# Varying a nanobody against a Ralstonia Hpt protein

The target was an Hpt domain-containing protein from *Ralstonia solanacearum*.

Target sequence: MLTELFGTDPGQWRVLIDLFCDTVWQDLASLEAAIARRAVADIATAVHRIVGSARMFGHAPIGDAACAVERLAHGSDDSGHARPADLQSAVISLRMRIDAFRRQAQRCEWPDAVGSG

Starting nanobody, numbered sequentially along the chain: QVQLVESGGGLVQAGGSLRLSCAASGRIFDDYAIGWFRQAPGKEREFVAAITWEDGSTYYADSVKGRFTISRDNAKNTVYLQMNSLKPEDTAVYYCAAFDDNDTTINANSESHYWGQGTQVTVSS

All structures and binding effects here were predicted by computation, and none was measured.

## CDR3 along target S93 and R97

The first variant combined A33V, S57G and D103L in the nanobody. A33 in CDR1 had grazed target M96, S57 in CDR2 had grazed target R103, and D103 in CDR3 had made a backbone hydrogen bond to target R97. The variant ranked far worse than the starting design, which remained the template. It could not be placed reliably on the target, so contacts offered no explanation.

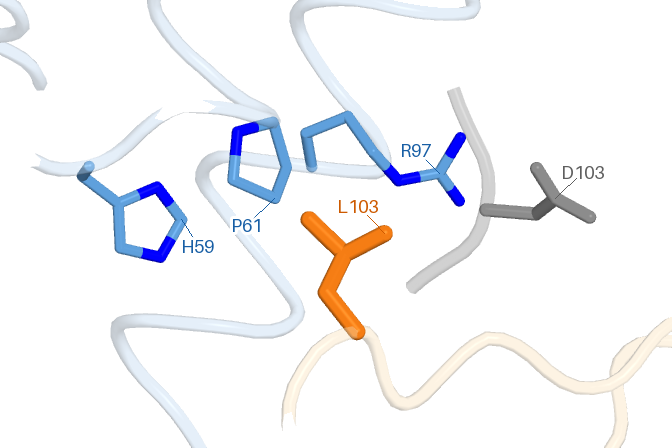
D103L is overlaid on the template's pose near target H59, P61 and R97, with the old side chain gray, the new one orange and target residues blue. Dashes in these pictures mark polar contacts in a single prediction; the text follows the consensus of the predictions, so the two can differ.

Next came D103F, T104W and I106M, all in CDR3. Beside the backbone bond from D103, T104 had brushed target S93 and R97, while I106 had rested against target I92, S93 and M96. The set was predicted to be very damaging. No dependable binding mode emerged, perhaps because the loop could not fit two adjacent aromatic rings in its original shape.

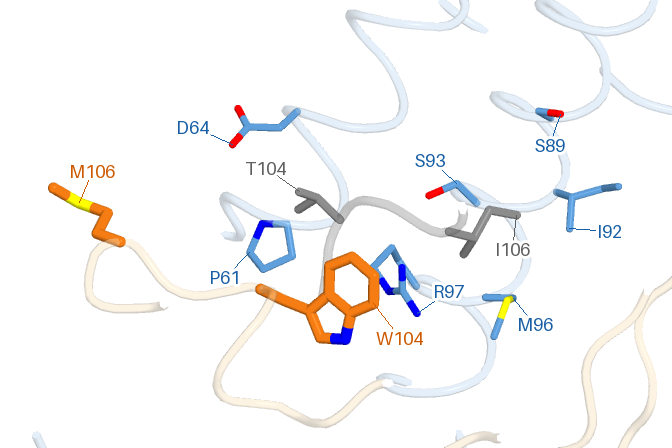
T104W and I106M are overlaid on the template's pose near target I92, S93, M96 and R97.

The third variant carried T52A, D101E and S112D. T52 had only skimmed target R103, D101 had skimmed target R97, and S112 had no steady partner. This combination was predicted to boost binding and became the template. E101 now lay against target M96 and A100 and formed a salt bridge with target R103, while T104 gained a backbone hydrogen bond to target R97. Glutamate's extra methylene plausibly brought the charge within reach of the arginine. A52 and D112 made no new contacts, although their contribution could not be excluded.

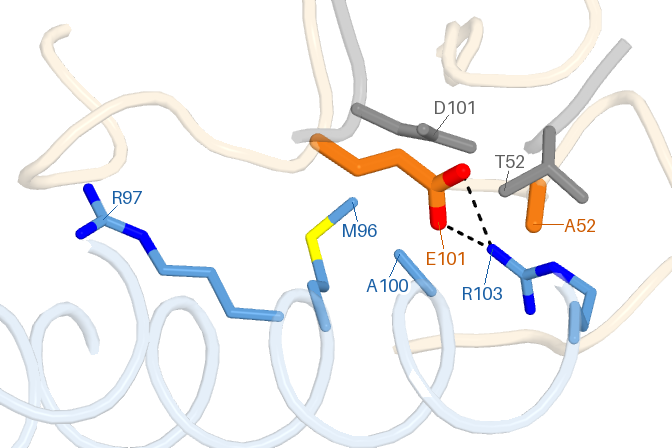
D101E and T52A are shown with target M96, R97, A100 and R103.

D55W, D103E and I106T followed. D55 had packed against target R103 and formed a salt bridge with it, and D103 had only light contact with target R97. I106 had covered target I92, S93 and M96, with a backbone hydrogen bond to the serine. The calculation strongly disfavored the variant and gave no trustworthy pose. Removing a charge pair while making a hydrophobic contact more polar was a plausible cause.

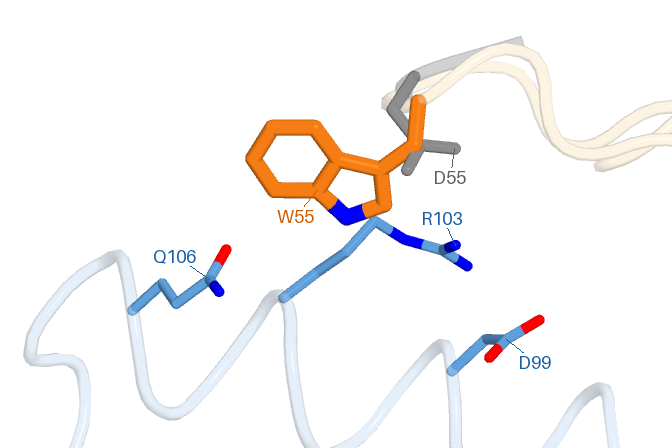
D55W is overlaid on the template's pose beside target D99, R103 and Q106.

Another variant rewrote consecutive loop positions with D103S, T104Y and T105L. D103 had brushed target R97, T104 had made a backbone hydrogen bond to it, and T105 had grazed target S93 and R97. It ranked worse than the template. S103 took over the backbone bond, Y104 reached target A65, A68, S93 and R97, and L105 met target I92, S93 and M96 with a backbone bond to the serine. These added contacts did not explain the decline.

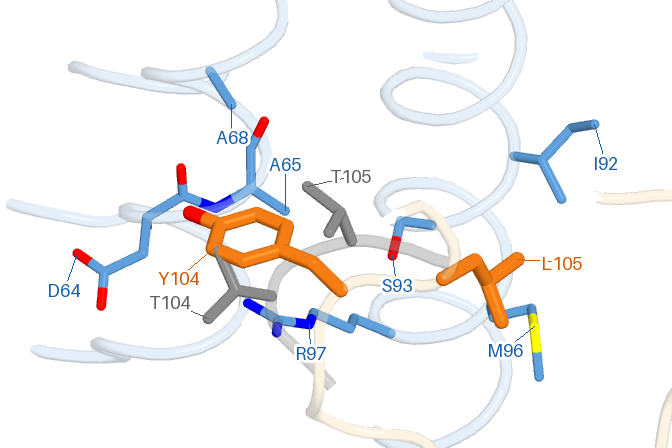
T104Y and T105L are shown with target A65, A68, I92, S93, M96 and R97.

## Around target M96

A52E and Y59R were paired in CDR2. A52 had sat at the edge of target R103, whereas Y59 had lain across target I92, R95 and M96 and hydrogen-bonded to target D99. The pair was predicted to diminish binding sharply, and no reliable complex was found. Arginine may have been a poor substitute for a ring on this partly hydrophobic surface, and glutamate may have crowded position 52.

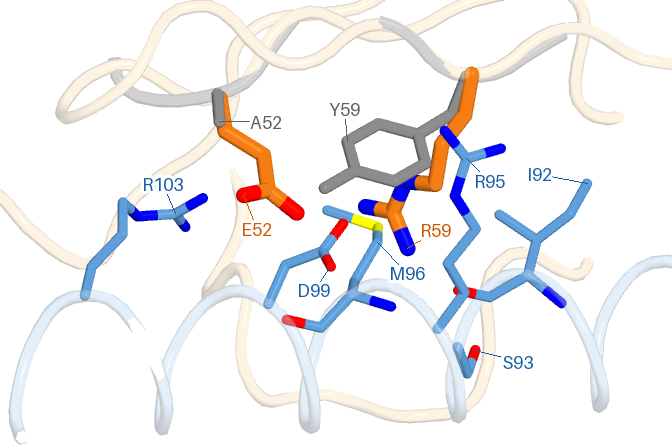
Y59R and A52E are overlaid on the template's pose near target I92, R95, M96, D99 and R103.

The seventh variant introduced A33Y, N102D and T104G. A33 had grazed target M96, N102 had grazed target P61 and R97, and T104 had held its backbone bond to target R97. The changes were predicted to be advantageous, and all three entered the template.

Y33 packed against target M96 and hydrogen-bonded to both that residue's backbone and target R103. D102 now supplied a backbone bond to target R97, G104 kept only faint contacts, and I106 shifted its packing from target S93 to S89. Tyrosine probably filled space that alanine had left open, and glycine may have let the loop settle, but their effects were not separated.

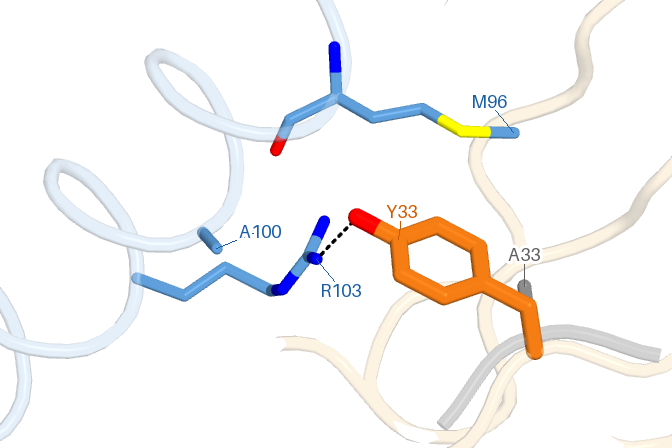
A33Y is shown with target M96, A100 and R103.

F99W, D102Y and I106Q came next. F99 had leaned on target M96, and D102 had made the backbone bond to target R97. I106 had contacted target S89, I92 and M96, with a backbone bond to target S93. The set was predicted to be tolerated, ranking about level with the template, and was not kept. W99 still met target M96, Y102 moved onto target A100 and Q104, and Q106 hydrogen-bonded to target S89 while touching target S93. New interactions may have roughly offset the lost hydrophobic packing.

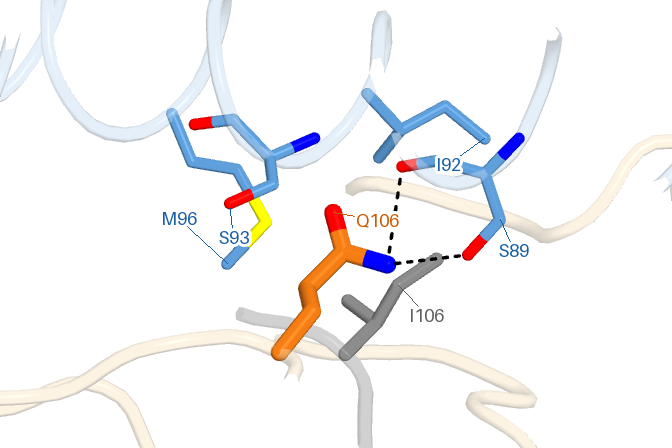
I106Q is shown with target S89, I92, S93 and M96.

## Beside target R97 and R103

The ninth variant joined A52D to G104Y. Both old residues had been marginal contacts, A52 with target R103 and G104 with target S93 and R97. It ranked far worse. D52 found no steady partner, Y104 leaned on target R97, and the nanobody's E54 stopped packing against target R103. Another carboxylate near E54 and D55 may have disturbed CDR2, or CDR3 may have needed glycine's flexibility.

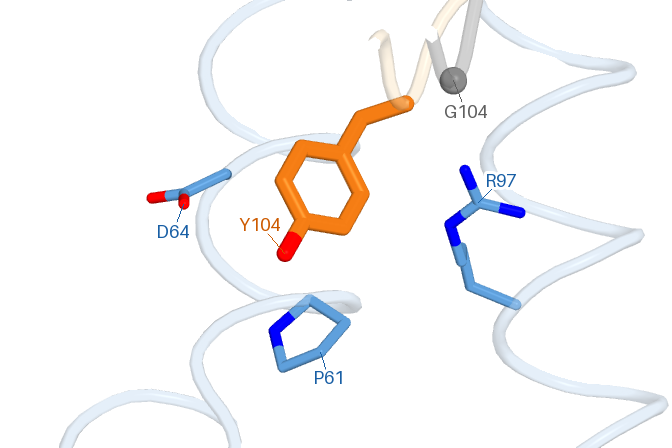
G104Y is shown near target P61, D64 and R97, with the template overlaid on the variant's pose.

D55N, D102T and G104T were then combined. D55 had formed its salt bridge with target R103, D102 had bonded to target R97, and G104 had skimmed target S93 and R97. The calculation disfavored this variant. N55 retained packing but lost the salt bridge, T102 had no steady contact, and T104 reached target M96. Losing two acidic residues near an arginine-rich surface probably outweighed the added packing, though the loss of glycine could also have mattered.

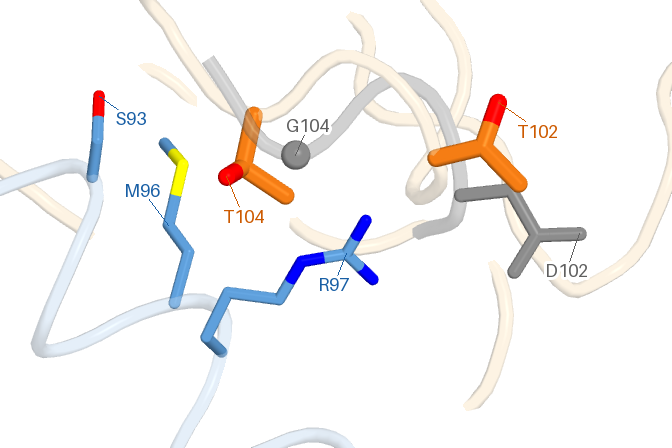
G104T and D102T are shown with target S93, M96 and R97.

## The surface spanning target I92 and M96

Y59L and F99M replaced two rings with nonaromatic side chains. Y59 had covered target I92, R95 and M96 and bonded to target D99, while F99 had pressed against target M96. The pair was predicted to be highly damaging and yielded no convincing pose. Hydrophobicity alone seemed insufficient, suggesting a need for ring shape or the tyrosine hydroxyl.

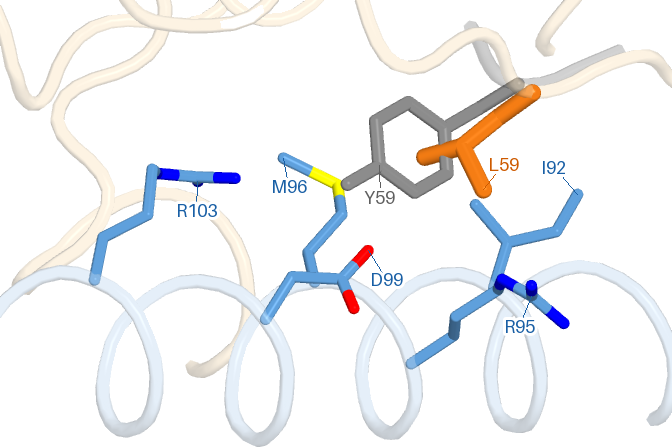
Y59L is shown with target I92, R95, M96, D99 and R103.

The twelfth variant held D103E and I106V. D103 had grazed target R97, and I106 had packed against target S89, I92 and M96 with a backbone bond to target S93. It ranked about the same, so the template stayed. V106 preserved those contacts, while E103 had no steady partner. Valine apparently supplied enough branched hydrophobic surface. Because D103E was tolerated here, its earlier companions D55W and I106T became the likelier causes of that variant's decline.

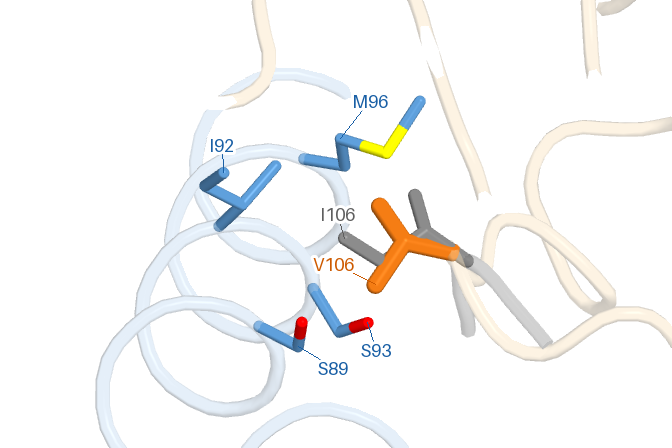
I106V is shown with target S89, I92, S93 and M96.

E54Y, Y59W and T105L followed. E54 had formed salt bridges with target R103 and R107, Y59 had spanned target I92, R95, M96 and D99, and T105 had brushed target S93. The set was predicted to diminish binding greatly, and its placement was uncertain. It removed both an acidic partner for the arginines and the hydroxyl that bonded to target D99, either of which could have been costly.

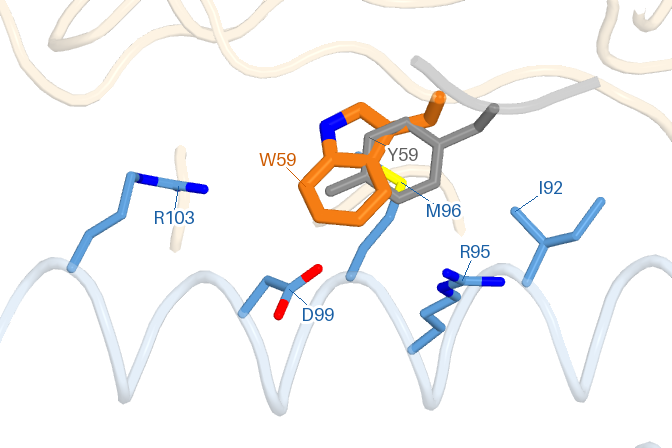
Y59W is shown with target I92, R95, M96, D99 and R103.

I34V was then paired with F99W. I34 in CDR1 had no steady target contact, and F99 had rested on target M96. The calculation favored the pair, which became the template. W99 stayed on target M96, and V34 still lacked a partner. Elsewhere, E101 gained a salt bridge to target R107 but lost a backbone bond to target R97, D102 gained a hydrogen bond to target Q104, and Y59 shifted its packing from target I92 to D99. A subtle repositioning of the loops seemed likely. F99W had also appeared in a neutral variant, so any benefit from it may have depended on the accompanying changes.

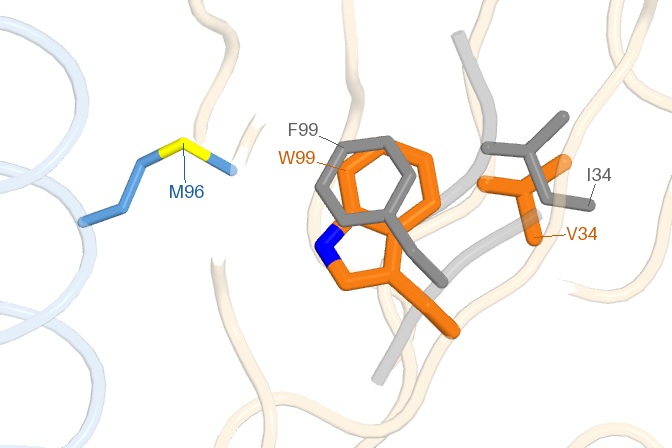
F99W and I34V are shown with target M96.

Y33V, S57I and W99L were made on that template. Y33 had engaged target M96 and R103, S57 had grazed target R103, and W99 had packed against target M96. The variant ranked worse and was dropped. V33 scarcely reached target M96, L99 had no steady contact, and I57 only skimmed target R95, D99 and R103. Hydrogen bonds from D62 to target Q88 and from D102 to target R97 also disappeared. The smaller side chains at 33 and 99 probably left the methionine poorly enclosed.

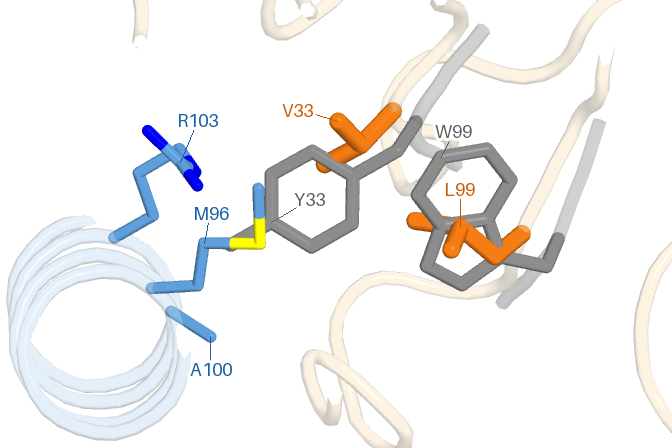
Y33V and W99L are shown with target M96, A100 and R103.

## The whole interface

The best design was the template reached with I34V and F99W, which also carried A33Y, T52A, D101E, N102D, T104G and S112D. It ranked far better than the start, and its interface was predicted with moderate confidence.

Final sequence: QVQLVESGGGLVQAGGSLRLSCAASGRIFDDYYVGWFRQAPGKEREFVAAIAWEDGSTYYADSVKGRFTISRDNAKNTVYLQMNSLKPEDTAVYYCAAWDEDDGTINANSEDHYWGQGTQVTVSS

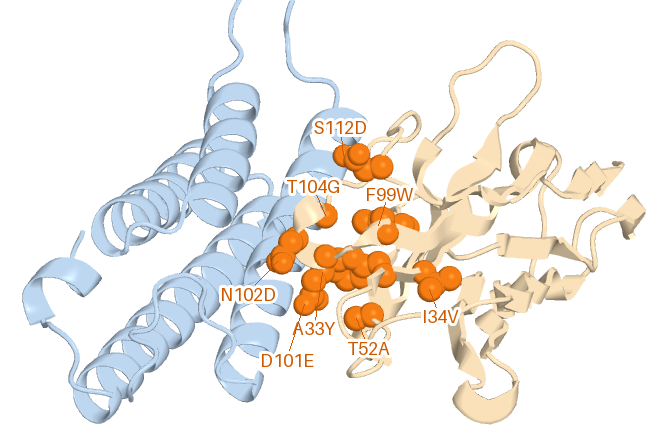
The final complex is shown with the target pale blue, the nanobody pale orange and side chains that differ from the start as orange spheres.

The predictions favored aromatic side chains around target M96, supplied by nanobody Y33, Y59 and W99, with both tyrosines adding hydrogen bonds. I106 and framework F47 covered target I92, while framework D62 bonded to target Q88. Position 106 also accepted valine, or glutamine in one combination.

They also favored acidic residues at 54, 55 and 101 facing target R103 and R107, aspartate at 102 beside target R97 and Q104, and small residues at 52 and 104. Variants that replaced Y59, removed the rings at 33 or 99, neutralized 54 or 55, put an acid at 52 or put a ring at 104 were all disfavored. Because every variant combined changes, these preferences for individual positions remained inferences.